Mutating a nanobody against a HicA family toxin

An arginine, long and positively charged, sits in a helix of our target, a type II toxin-antitoxin system HicA family toxin from Candidatus Magasanikbacteria. The sequence may be just one domain of it.

Target: MGEFTDVKRRKLLKLLNWLSQKPHMTIKAGGKHQIIVKYNFWDRPFPIPFKHNTVNKYIVKAFMDKLVVSNICTEEEFRDHVG

Starting nanobody: QVQLVETGGGLVQTGGSLRLSCKASGRFTSNYIVGWFRQAPGKERDFVAKIKGSDGSTTYADSVKGRFTISRDNASNMVYLLMNNLKPEDTAVYYCAARATKLRLSDGDDGYVYWGQGTQVTVSS

Predicted complex (target, then binder):
């Protein structure tokens, strides 16, 4: 389960496509350079900067950790769908 | 994962017709929107048409309305683009692409994450 690297925008979009189909998930544009990930049971949405061709590895890790802690997916499922 | 393969491209005279096919495989479901895009040499990739799997609703670019028809067979996971009254400006590589219906991003090719390799359509005068 090693260290994250920066993730290509299109690979993260594959994960977001999958997550958007889960119950209680809403994923939408949050302005011209952000994606907003909302889960009904979170206090606030998770913003992902989406300006560049890659997304910073620390943001990707923080996003995965929040999903896992929330029981939305496992780390294995996350990595499988980032493909 | 979803895999998409386009077929049906070729050379056709102005005024002619072609039907493109897009075969979807893997974890493809009715929760996906399938779109057709095209890219002419030296130009950006343009939206052509899309169809929702869930309700069959369709959307077309203005430049193809009345000439092109997108349709979908959920049982076979096939999406078709029937192109009538073709013009030289329709010459391009045509791509089918898929995105989740509930992913609410901007129009255009944003959010489409599964892409075929493309099929060439050439319309001669």

Every structure and binding effect here is computed, not measured. Residues are numbered sequentially along each chain, without an antibody scheme. Each step mutates the working design, the best nanobody so far, in its CDR3 loop unless stated otherwise.

Problem. The starting nanobody has no reliable placement on the target, so its contacts are unknown. Mutate leucine 105 to alanine. Would you keep or drop the variant?

Solution. Drop it; predicted binding suffers. The placement stays uncertain, so contacts cannot explain the loss.

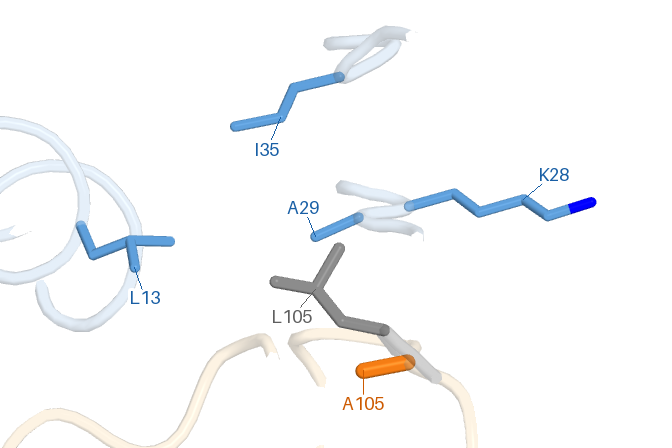
Leucine 105 to alanine with target Leu13, Lys28, Ala29 and Ile35; close-ups show the old side chain gray, the new one orange and the target blue. These views use one predicted model apiece and draw its polar contacts as dashes; the discussion ignores those that don't recur across predictions.

Problem. Mutate tyrosine 32 to lysine in CDR1, with contacts still unknown. How does this stack up against the working design?

Solution. Behind it in predicted binding. An aromatic ring gives way to a flexible positive charge, and no dependable pose emerges.

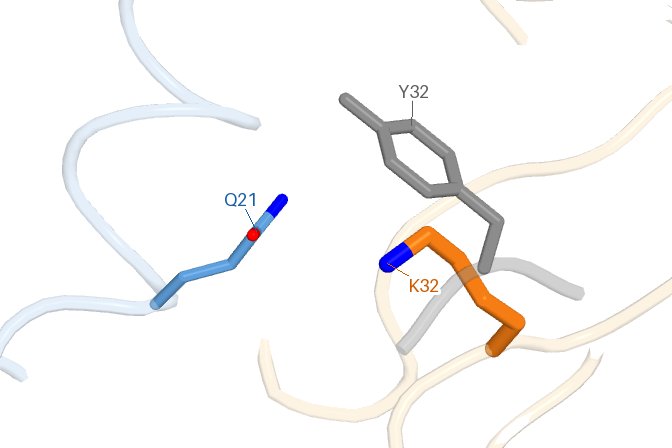
Tyrosine 32 to lysine with target Gln21.

Problem. Tyr114 has no established partner either. After mutating tyrosine 114 to valine, how well does the nanobody bind?

Solution. Probably less well, the model says. The smaller, branched side chain leaves the complex unresolved.

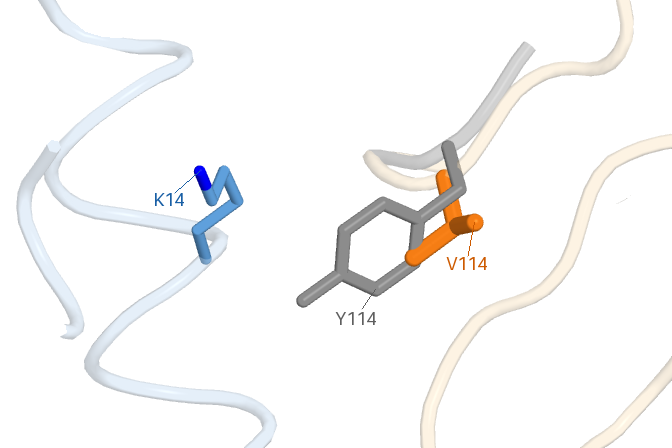
Tyrosine 114 to valine with target Lys14.

Problem. Is binding lost on mutating that same tyrosine 114 to alanine?

Solution. Yes, predicted binding declines, again without a trustworthy pose. Both replacements remove the ring, which may therefore be useful.

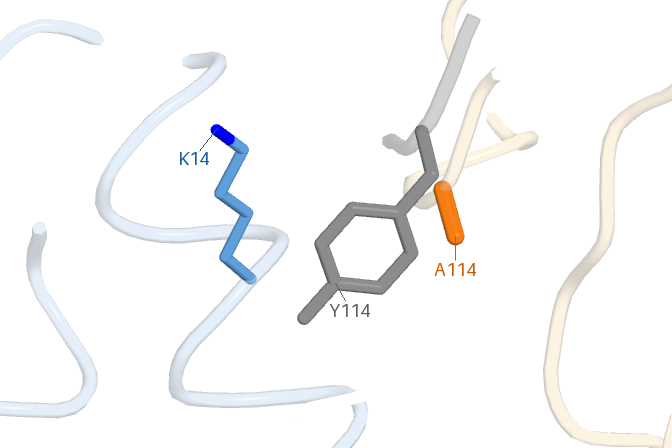
Tyrosine 114 to alanine with target Lys14.

Problem. Suppose we mutate alanine 100 to leucine, its partners also unknown. Which way would binding move?

Solution. Downward, by prediction. The added bulk may fit poorly, but the pose is too uncertain to tell.

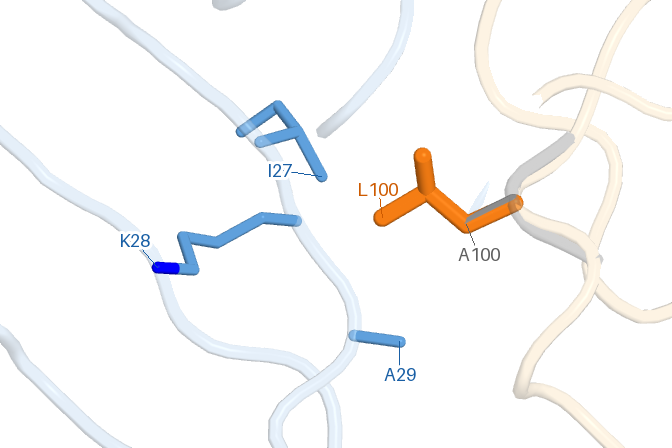
Alanine 100 to leucine with target Ile27, Lys28 and Ala29, the old binder laid onto the new pose.

Problem. Arg99 has no assignable contacts. Is arginine 99 to glutamate enhancing, neutral or detrimental for affinity?

Solution. Detrimental, as computed. Reversing the charge yields no credible placement, and the cause is unclear. The starting nanobody remains the working design.

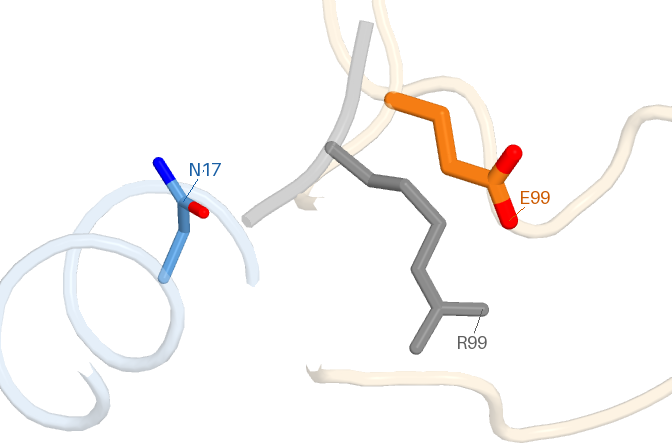
Arginine 99 to glutamate with target Asn17.

Problem. The contacts of Asp109 are likewise unknown. Mutate aspartate 109 to proline. Keep or drop?

Solution. Keep it; predicted binding improves greatly. The nanobody now takes a definite position, although Pro109 makes no lasting contact with the target. Proline restricts the backbone, so it may hold CDR3 in a shape that fits. Losing the charge could also contribute.

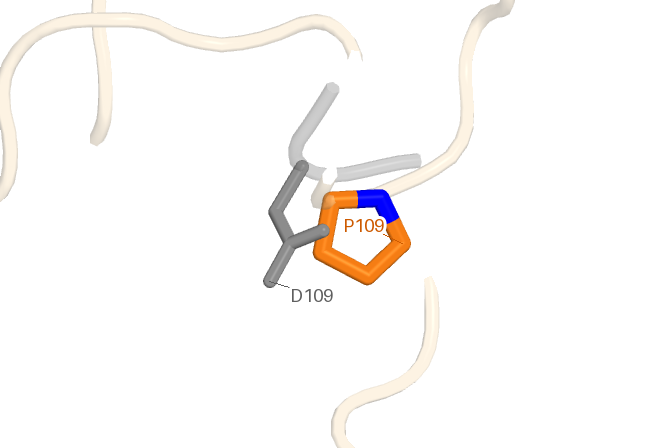
Aspartate 109 to proline, with no target residue close enough to draw.

Problem. Gly111 makes no consistent target contact. How does glycine 111 to asparagine compare with the working design?

Solution. Ahead in predicted binding, so it is carried forward. Asn111 hydrogen-bonds to target Arg9. Binder Asp110 trades its salt bridge with Arg9 for a backbone hydrogen bond, and binder Leu103 settles against target Leu13. Binder Arg104 loses its backbone bond to target Ala29, and binder Tyr114 leaves target Lys14. The new polar and hydrophobic contacts apparently outweigh these losses.

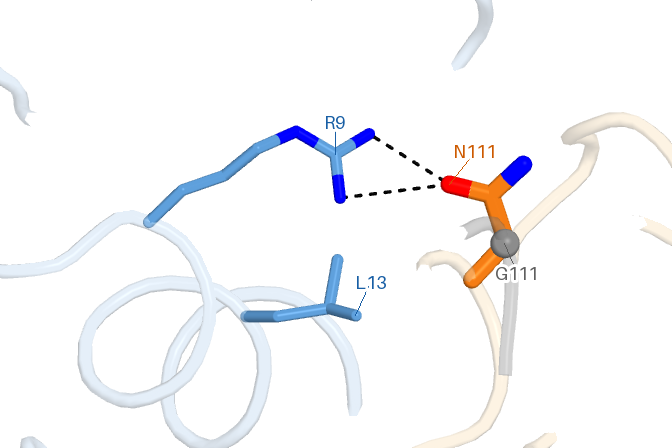
Glycine 111 to asparagine with target Arg9 and Leu13.

Problem. Arg104 hydrogen-bonds, backbone to backbone, with Ile27 in a target strand. After arginine 104 to leucine, how well does the nanobody bind?

Solution. About as well as before, by prediction, so arginine stays. Leu104 keeps that bond, adds a backbone bond to target Ala29 and rests against target Lys28. Main-chain pairing probably matters more here than the side chain.

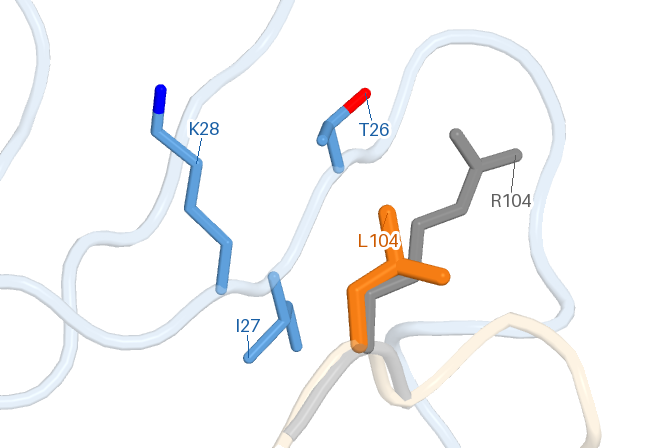
Arginine 104 to leucine with target Thr26, Ile27 and Lys28.

Problem. Tyr112 only grazes target Arg10 and Leu13. Is binding lost with tyrosine 112 to tryptophan?

Solution. No, predicted binding is gained, and Trp112 joins the working design. It merely brushes Leu13, so direct contacts do not explain the gain. The larger ring might support the loop itself.

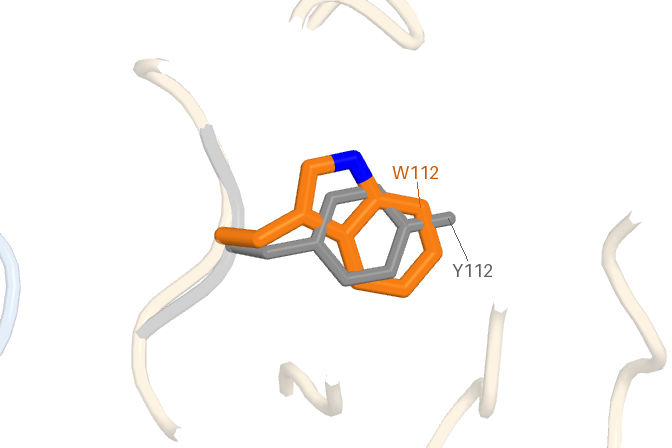
Tyrosine 112 to tryptophan, with no target residue close enough to draw.

Problem. Ser106 has no regular partner on the target. If we mutate serine 106 to proline, which way would binding move?

Solution. Probably nowhere; the prediction stays flat and serine remains. Pro106 lies against target Ala29, but that small contact seems to add little.

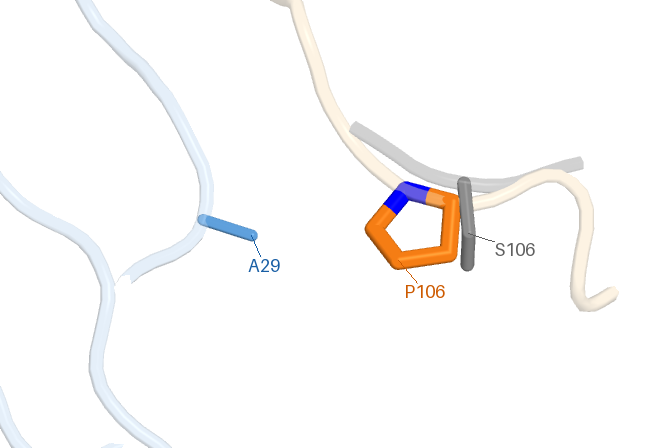
Serine 106 to proline with target Ala29.

Problem. Asn111 hydrogen-bonds to target Arg9. Classify the effect of asparagine 111 to glutamine on affinity.

Solution. Detrimental in the model. Gln111 loses that bond and only skims target Leu13 and Phe50. Binder Asp110 reverts from its backbone bond to a salt bridge with Arg9, binder Leu103 leaves Leu13, and binder Tyr32 loses its hydrogen bond to target Gln21. The amide is unchanged, so its longer reach probably spoils the fit.

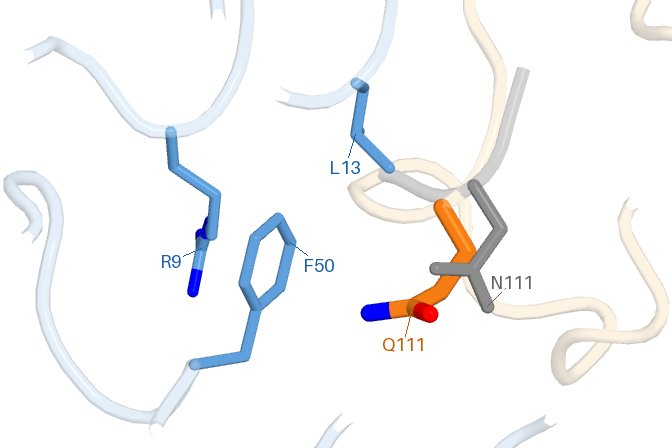
Asparagine 111 to glutamine with target Arg9, Leu13 and Phe50.

Problem. With Trp112 present, Arg104 pairs with the backbone of target Ile27 and also leans on target Lys28. Would you now keep or drop arginine 104 to leucine?

Solution. Either way; predicted binding scarcely shifts, and the working design stands. Leu104 retains these contacts and again adds the backbone bond to target Ala29, apparently without net benefit.

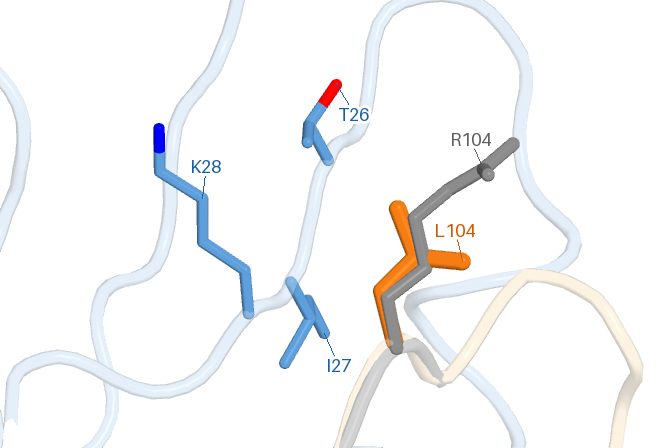
Arginine 104 to leucine in the Trp112 design, with target Thr26, Ile27 and Lys28.

Problem. Thr101 has no persistent target contact. How does threonine 101 to serine stack up?

Solution. Roughly level in predicted binding, so threonine stays. Serine has no steady partner either, which suggests the lost methyl group does little at the interface.

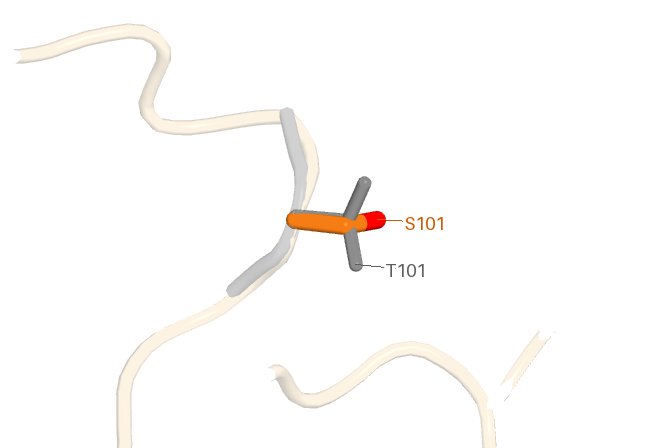
Threonine 101 to serine, with no target residue close enough to draw.

Problem. Leu105 nestles against Lys28, Ala29 and Ile35 in the target's strands. After leucine 105 to tyrosine, how well does the nanobody bind?

Solution. Far less well, by prediction. Tyr105 still meets Lys28 and Ile35 and reaches target Leu13, but loses Ala29. Its long, flat ring with a polar tip probably fits badly where a compact hydrophobic group sits comfortably.

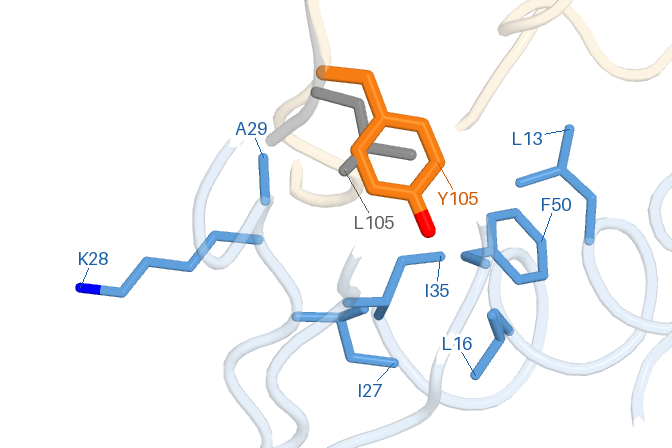
Leucine 105 to tyrosine with target Leu13, Leu16, Ile27, Lys28, Ala29, Ile35 and Phe50.

Problem. Leu103 touches target Leu13, Leu16 and Asn17 in a helix and Ile27 in a strand. Is binding lost with leucine 103 to isoleucine?

Solution. Yes, predicted binding declines. Ile103 exchanges Leu13 for target Ser20, and binder Tyr32 loses its hydrogen bond to Asn17. Binder Lys102 gains hydrogen bonds to the target backbone at Ser20, Lys22 and Ile27, without making up the deficit. Branching nearer the backbone likely shifts the loop in this hydrophobic patch.

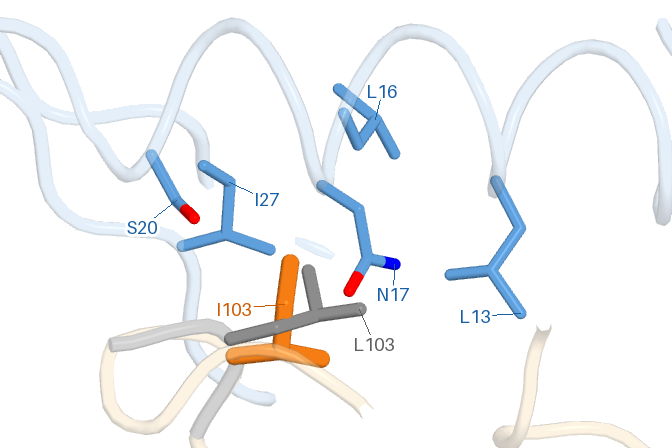
Leucine 103 to isoleucine with target Leu13, Leu16, Asn17, Ser20 and Ile27.

Problem. Leu105 still lies against target Lys28, Ala29 and Ile35. Which way would leucine 105 to asparagine move binding?

Solution. Sharply downward in the prediction, and the pose becomes unreliable. Asparagine is near leucine in size but polar. Together with the alanine and tyrosine results, this suggests the spot needs both hydrophobicity and the right bulk.

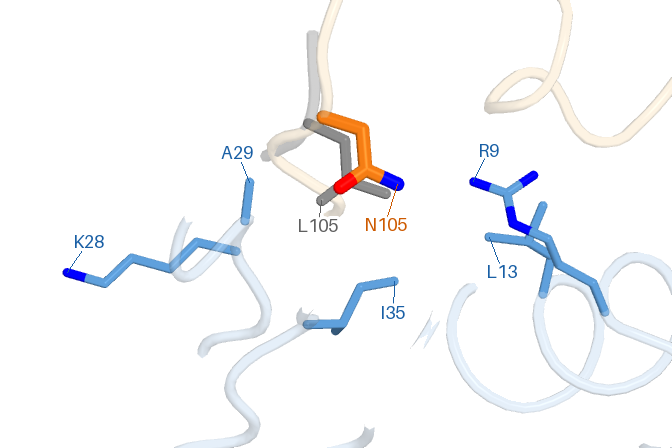
Leucine 105 to asparagine with target Arg9, Leu13, Lys28, Ala29 and Ile35.

Problem. Arg104 keeps its backbone bond to target Ile27 and its contact with Lys28. Is arginine 104 to asparagine enhancing, neutral or detrimental?

Solution. Neutral for predicted affinity, so it is not adopted. Asn104 preserves both interactions. Charged, hydrophobic and polar side chains all serve here, as expected if the backbone does the work.

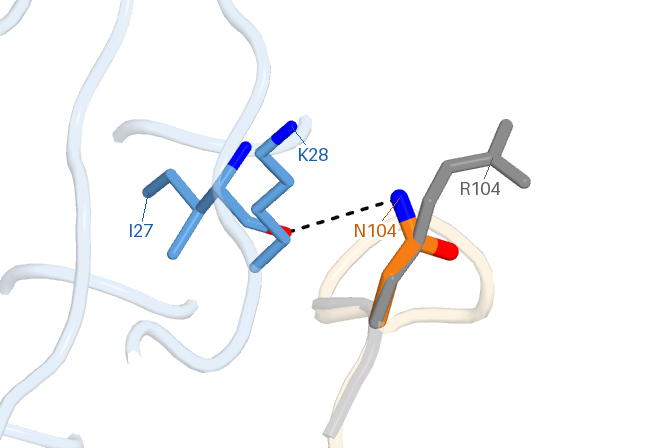
Arginine 104 to asparagine with target Ile27 and Lys28.

The best design overall carries aspartate 109 to proline, glycine 111 to asparagine and tyrosine 112 to tryptophan. It has a confidently modelled interface and far better predicted binding than the start.

Final nanobody: QVQLVETGGGLVQTGGSLRLSCKASGRFTSNYIVGWFRQAPGKERDFVAKIKGSDGSTTYADSVKGRFTISRDNASNMVYLLMNNLKPEDTAVYYCAARATKLRLSDGPDNWVYWGQGTQVTVSS

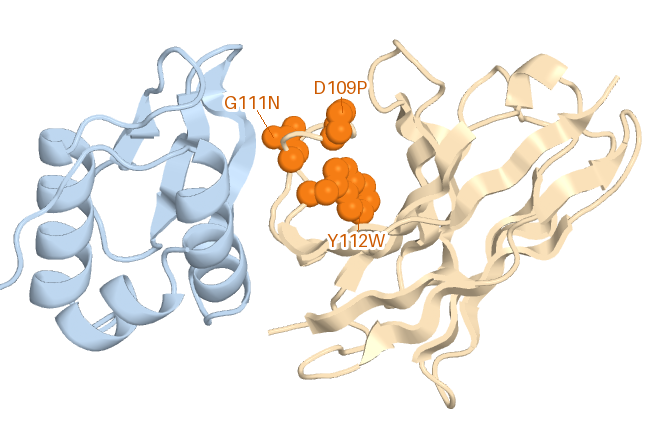
The whole final complex, target pale blue and binder pale orange, with side chains that differ from the start as orange spheres.

The predictions favor a CDR3 that spans the target's helical and strand surfaces. They prefer leucine at binder position 103, against target Leu13, Leu16, Asn17 and Ile27, and at 105, against Lys28, Ala29 and Ile35. Between them, position 104 supplies backbone pairing with target Ile27 and tolerates varied side chains. Target Arg9 is best met by the short amide of Asn111 and the backbone of Asp110. Pro109 and Trp112 seem to help indirectly.

The modelled interface also uses binder Tyr32 and the Ala100 backbone for hydrogen bonds to target Asn17, with Tyr32 bonding to Gln21 too. Binder Lys102 rests on target Ser20, and Val113 on Leu13, Lys14 and Asn17.

The predictions disfavor small, polar or aromatic replacements at 105, isoleucine at 103 and a longer amide at 111. More tentatively, since the pose was then uncertain, they argue against lysine at 32, glutamate at 99, leucine at 100 and removing the ring at 114.